# Antibody variants against the Clp R domain of rice ClpC3

The target is the Clp R domain of the chloroplastic chaperone protein ClpC3 from Oryza sativa subsp. japonica.

Target sequence: FDMFTDKAIKAIMMAQEEARRLGHHAAGSEQLLLGVIGEGTGIGAKVLRGAGLSLKAARAEVEKMAGRGPGMVPMEIKFTPAAKNVLQASQEEAHQLGHNYVGSEHLLLGLLREHGAALVVLKNFQADPSNIRSEVIRMISD

Starting antibody Fv, numbered sequentially along each chain: VH: QVQLVQSGAEVKKPGASVKVSCKASGYTFTDFSIHWVRQAPGQGLEWMGYIDPRRGTAKYNEKFRGKATMTSDTSASTAYMELSSLRSDDTAVYYCARRLLIGIAMGYWGQGTTVTVSS VL: DIVMTQSPSTLSASVGDRVTITCKASQDIKTFLAWYQQKPGKAPKLLISDASTLASGVPSRFSGSGSGTEFTLTISSLQPDDFATYFCQQSISLPLTFGQGTKLEIK

All structures and outcomes here are computed predictions, and none has been tested experimentally.

## VH p.Asp31Phe

VH Asp31, in CDR-H1, rests against target Met13. What does phenylalanine do here?

It is predicted to improve binding, and the variant becomes the running best. The ring lies against target Asp6 and Ile9, while VH Thr28 gains a hydrogen bond to that aspartate. An aromatic group probably suits this partly hydrophobic, partly acidic helix better than a negative charge.

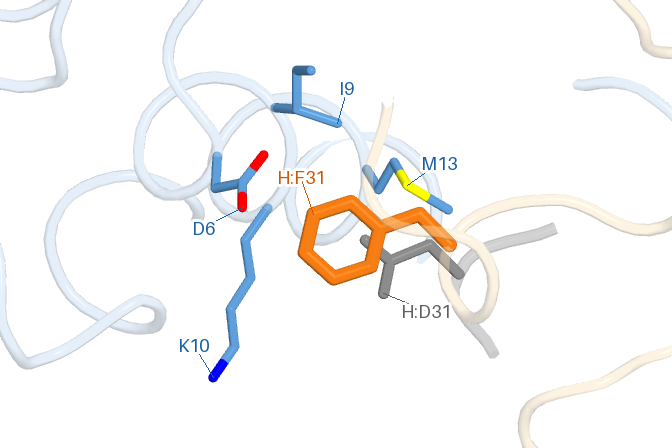
VH p.Asp31Phe, with the old side chain gray, the new one orange, and target Asp6, Ile9, Lys10 and Met13 blue. In every panel, a dashed line is a polar contact in that particular model; some don't hold up in repeat predictions, and the text doesn't count them.

## VL p.Thr31Val

In CDR-L1, VL Thr31 hydrogen-bonds to target Lys78. How does the similarly shaped valine compare?

Valine is predicted to impair binding severely, so threonine stays. No reliable bound arrangement emerges, leaving no contacts to inspect, though the missing hydroxyl is a plausible cause.

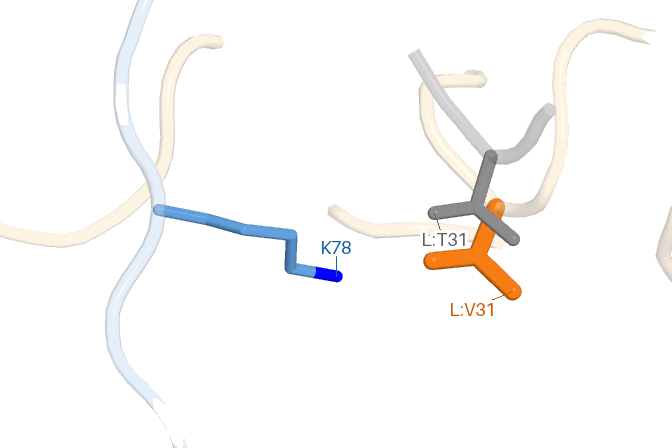
VL p.Thr31Val beside target Lys78.

## VH p.Ala105Gly

VH Ala105, in CDR-H3, makes no consistent contact with the target. What follows from removing its methyl group?

The mutation is predicted to boost binding greatly and is carried forward. The glycine backbone and VL Ser91 both gain hydrogen bonds to target Glu76, which loses its salt bridge with VH Arg99. Glycine may give the loop the room or flexibility to settle around this glutamate.

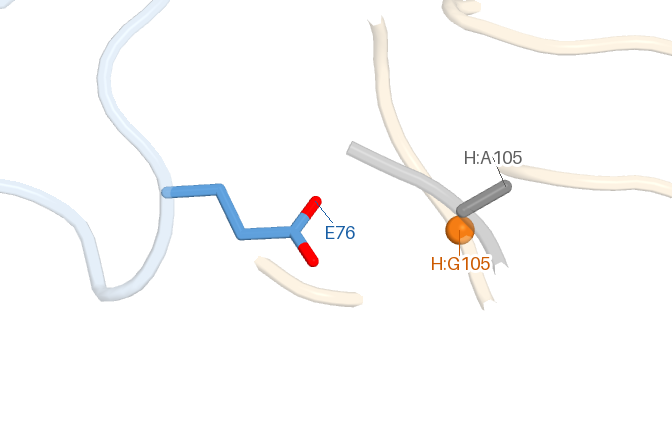
VH p.Ala105Gly with target Glu76.

## VH p.Ile102Arg

VH Ile102 of CDR-H3 nestles against target Phe4, Phe79 and Leu87. How does arginine fare there?

It is predicted to diminish binding sharply and is dropped. Arginine retains only the contact with target Leu87, and the salt bridge from VL Asp50 to target Lys84 disappears. A charge likely fits this hydrophobic patch poorly.

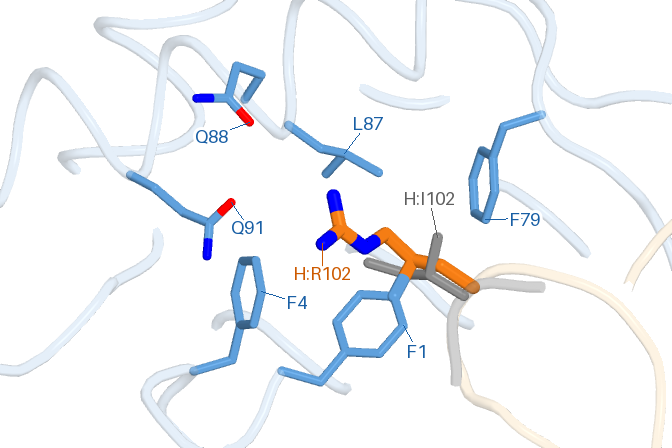
VH p.Ile102Arg among target Phe1, Phe4, Phe79 and Leu87.

## VL p.Thr31Trp

What happens when tryptophan replaces VL Thr31, a hydrogen-bond partner of target Lys78?

The running best stands, as this variant is predicted to impair binding greatly. Tryptophan leans on the lysine, which loses its hydrogen bond, its salt bridge with VL Asp50 and its contact with VL Phe32. The bulky ring seems to disrupt the lysine's polar surroundings.

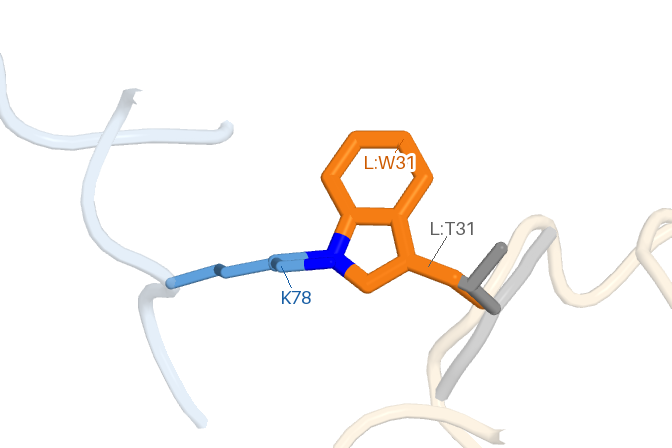
VL p.Thr31Trp next to target Lys78.

## VH p.Leu101Tyr

VH Leu101, in CDR-H3, contacts Ile9 and Ile12 on a target helix. What is the effect of tyrosine?

Tyrosine is predicted to diminish binding steeply, and leucine is retained. The modelled complex is too uncertain for contacts to explain why, but a larger, polar-tipped ring may not fit against the isoleucines.

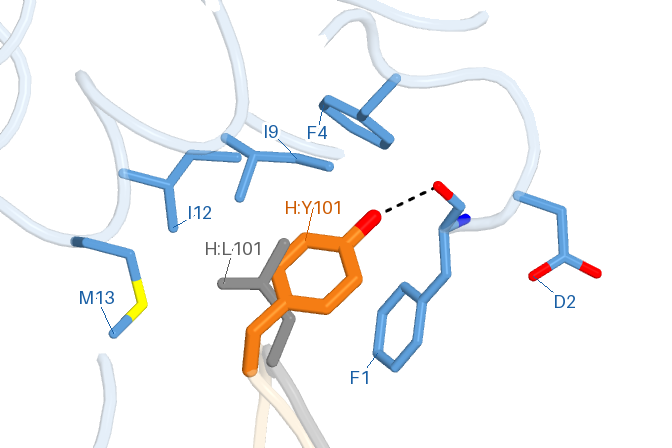
VH p.Leu101Tyr with target Phe4, Ile9, Ile12 and Met13.

## VL p.Phe32Ile

The ring of VL Phe32, in CDR-L1, meets target Pro74 and Lys78. What does isoleucine change?

This mutation is predicted to improve binding and joins the running best. Isoleucine only grazes target Pro74 and Glu76, and VL Lys30 loses its hydrogen bond to target His25. However, VL Ser91 gains a backbone-to-backbone hydrogen bond with target Glu76, and VH Phe32 now contacts target Ile9 and Met13. The smaller side chain perhaps lets the target loop approach CDR-L3.

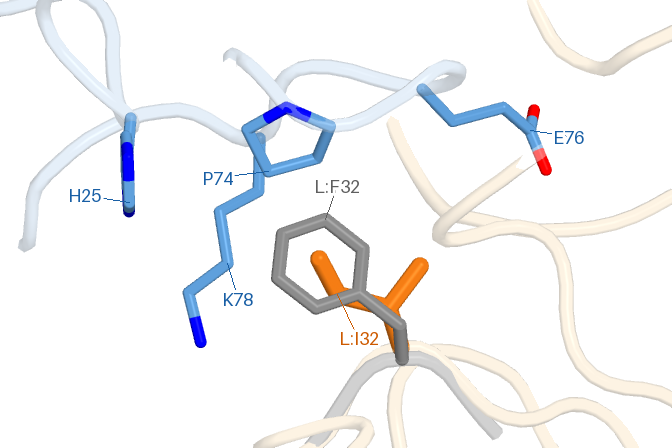
VL p.Phe32Ile near target His25, Pro74, Glu76 and Lys78.

## VH p.Ser33Arg

VH Ser33 of CDR-H1 has no lasting partner on the target. What comes of substituting arginine?

Binding is predicted to stay about the same, and the running best keeps serine. Arginine merely brushes target Met75, probably too lightly to matter.

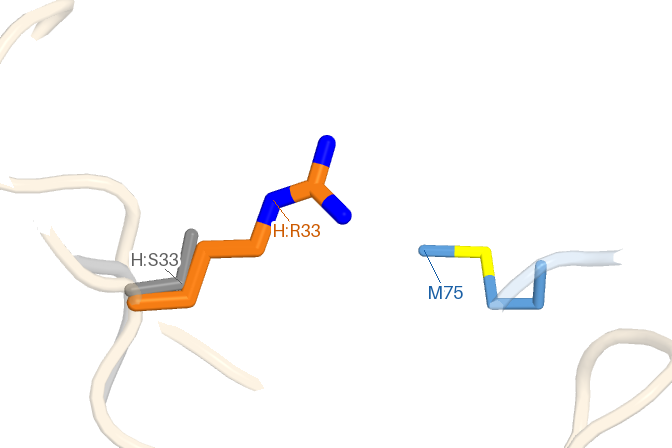
VH p.Ser33Arg alongside target Met75.

## VH p.Ser33Arg + VL p.Thr31Ser + VL p.Ile92Phe

VH Ser33 lacks a stable contact, VL Thr31 hydrogen-bonds to target Lys78, and VL Ile92 of CDR-L3 touches target Pro74 while pairing backbones with target Met75. How do arginine, serine and phenylalanine, respectively, perform together?

The combination is predicted to boost binding and becomes the running best. Both VL replacements preserve their contacts, and the arginine skims target Met75. That methionine gains a backbone hydrogen bond with VL Ser91 but loses contact with VH Tyr50. Arginine alone makes little difference, which suggests a role for the VL mutations, but none can be credited individually.

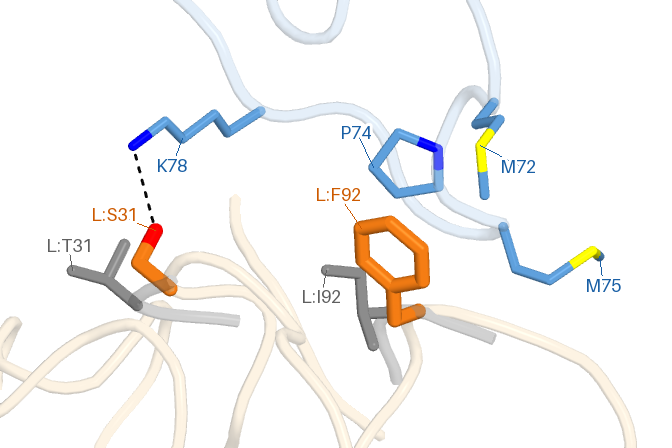
VL p.Ile92Phe + VL p.Thr31Ser with target Met72, Pro74, Met75 and Lys78.

## VH p.Gly105Thr + VL p.Lys30Arg + VL p.Ile32Leu

The VH Gly105 backbone hydrogen-bonds to target Glu76, while in CDR-L1, VL Lys30 grazes target His25 and VL Ile32 sits against target Pro74. What if they become threonine, arginine and leucine?

Together they are predicted to impair binding markedly, and none is kept. The VL replacements make the same contacts, but threonine loses the bond to the glutamate, and VL Ser91 loses its backbone bonds with target Met75 and Glu76. Crowding by threonine is a plausible cause, although this variant does not isolate it.

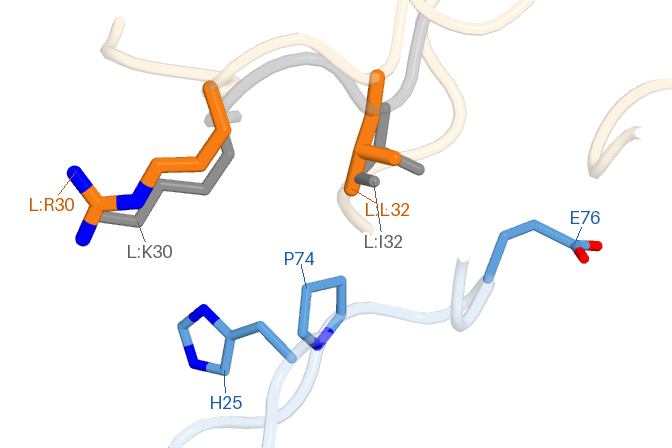
VL p.Ile32Leu + VL p.Lys30Arg beside target His25, Pro74 and Glu76.

## VL p.Ser31Ile

VL Ser31 forms a hydrogen bond with target Lys78. How does isoleucine behave in its place?

It is predicted to diminish binding, so serine remains. Isoleucine touches the lysine without hydrogen-bonding, and VL Asp50 switches its salt bridge from target Lys78 to Lys84. As with valine and tryptophan, the absent hydroxyl probably matters.

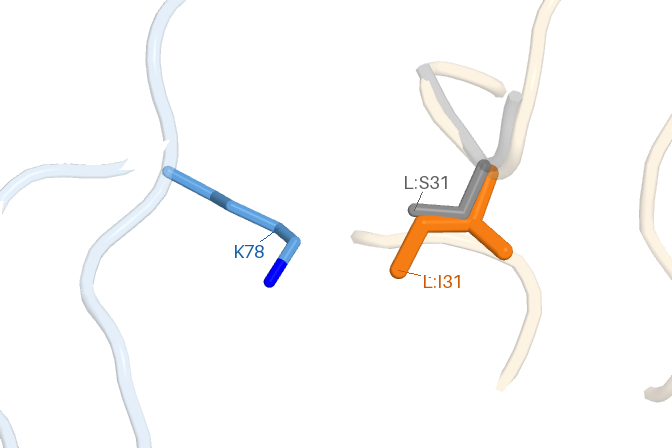
VL p.Ser31Ile with target Lys78.

## VH p.Ile102Ser

What results from putting serine at VH Ile102, which contacts target Phe4, Phe79 and Leu87?

The mutation is predicted to impair binding heavily and is set aside. Serine reaches only target Phe79, and is likely too small and polar to cover the patch.

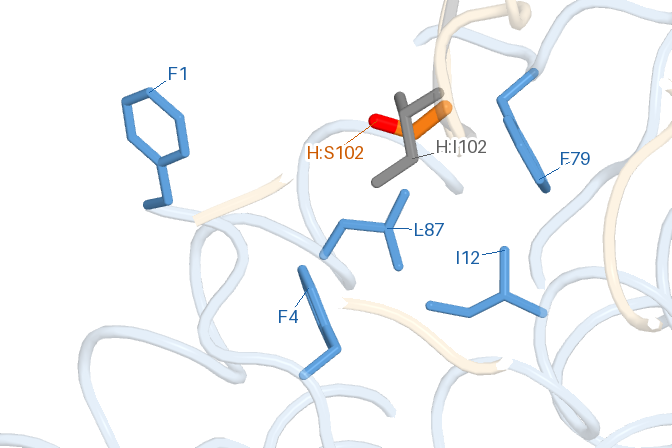
VH p.Ile102Ser amid target Phe1, Phe4, Ile12, Phe79 and Leu87.

## VH p.Arg99Val + VH p.Ile102Val + VL p.Lys30Thr

VH Arg99 of CDR-H3 hydrogen-bonds to target Gln16, VH Ile102 covers the hydrophobic patch, and VL Lys30 brushes target His25. What do two valines and a threonine bring?

They are predicted to leave binding essentially unchanged and are not adopted. VH Val99 contacts target Glu76, VH Val102 meets target Phe1, Phe79 and Leu87, and VL Thr30 still grazes the histidine. Valine appears to preserve the hydrophobic fit, though opposing effects could be cancelling.

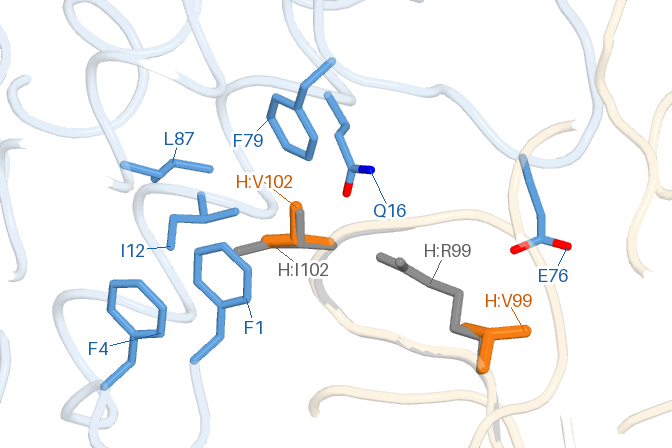
VH p.Ile102Val + VH p.Arg99Val with target Phe1, Phe4, Gln16, Glu76, Phe79 and Leu87.

## VH p.Arg99Lys

How does lysine compare with VH Arg99, the hydrogen-bond partner of target Gln16?

Predicted binding holds roughly level, and arginine stays. Lysine instead forms a salt bridge with target Glu76, while VH Phe32 loses contact with target Met13. One polar interaction may compensate for the other.

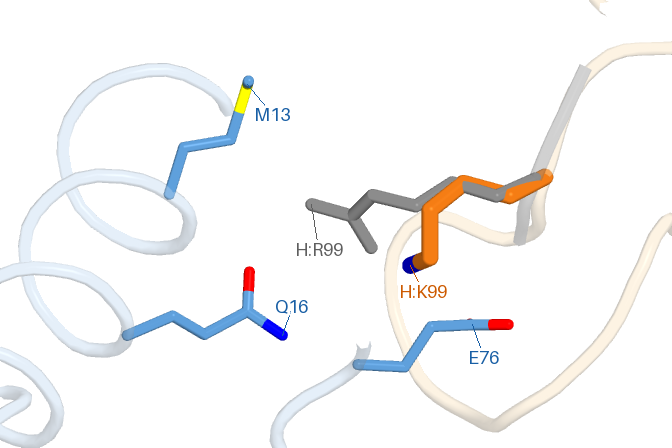
VH p.Arg99Lys near target Met13, Gln16 and Glu76.

## VL p.Phe92Gly

VL Phe92 lies against target Pro74 and pairs backbones with target Met75. What happens with glycine?

Glycine is predicted to diminish binding, so phenylalanine is kept. The backbone bond survives but the proline contact vanishes, suggesting that the side chain contributes in its own right.

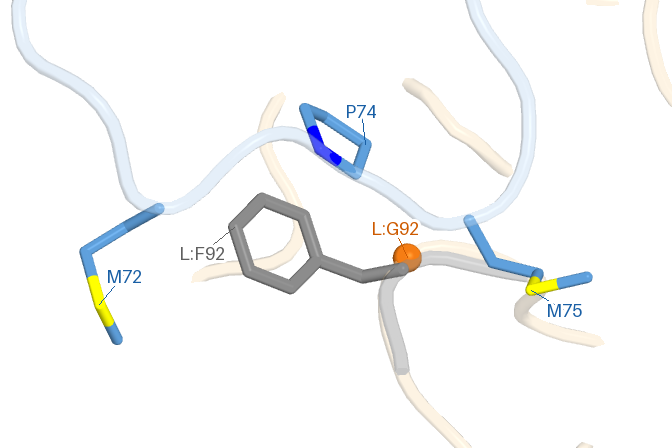
VL p.Phe92Gly beside target Met72, Pro74 and Met75.

## The overall best variant

The best variant carries VH p.Asp31Phe + VH p.Ser33Arg + VH p.Ala105Gly + VL p.Thr31Ser + VL p.Phe32Ile + VL p.Ile92Phe. This set is predicted to improve binding greatly over the start, with a confidently modelled interface.

Final sequence: VH: QVQLVQSGAEVKKPGASVKVSCKASGYTFTFFRIHWVRQAPGQGLEWMGYIDPRRGTAKYNEKFRGKATMTSDTSASTAYMELSSLRSDDTAVYYCARRLLIGIGMGYWGQGTTVTVSS VL: DIVMTQSPSTLSASVGDRVTITCKASQDIKSILAWYQQKPGKAPKLLISDASTLASGVPSRFSGSGSGTEFTLTISSLQPDDFATYFCQQSFSLPLTFGQGTKLEIK

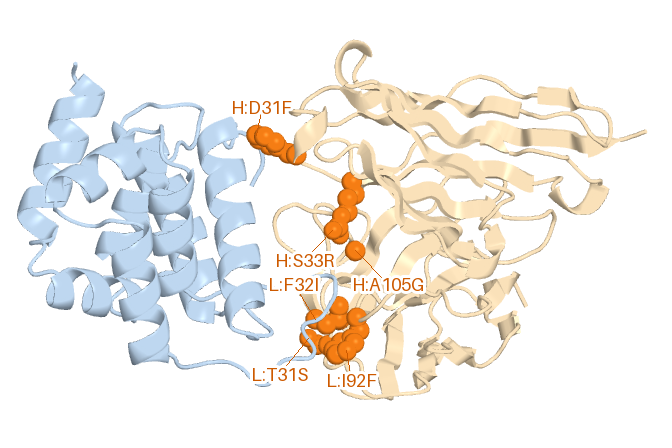
The final complex, with the target pale blue, the binder pale orange and side chains that differ from the start as orange spheres.

## What this target wants from a binder

On the target's hydrophobic surface, the predictions favor matching nonpolar side chains: phenylalanine at VH 31 against Ile9, leucine at VH 101 against Ile9 and Ile12, and isoleucine, or possibly valine, at VH 102 against Phe79 and Leu87.

Along the target loop from Pro74 to Lys78, they favor backbone pairing through VL 91 and 92, apparently helped by glycine at VH 105 and isoleucine rather than phenylalanine at VL 32. Target Pro74 suits a hydrophobic side chain at VL 92, and target Lys78 suits a small hydroxyl-bearing residue at VL 31 alongside VL Asp50. VH 33 and VH 99 look more tolerant.

The predictions argue against nonpolar residues at VL 31, charged or small polar ones at VH 102, tyrosine at VH 101, glycine at VL 92 and, probably, added bulk at VH 105.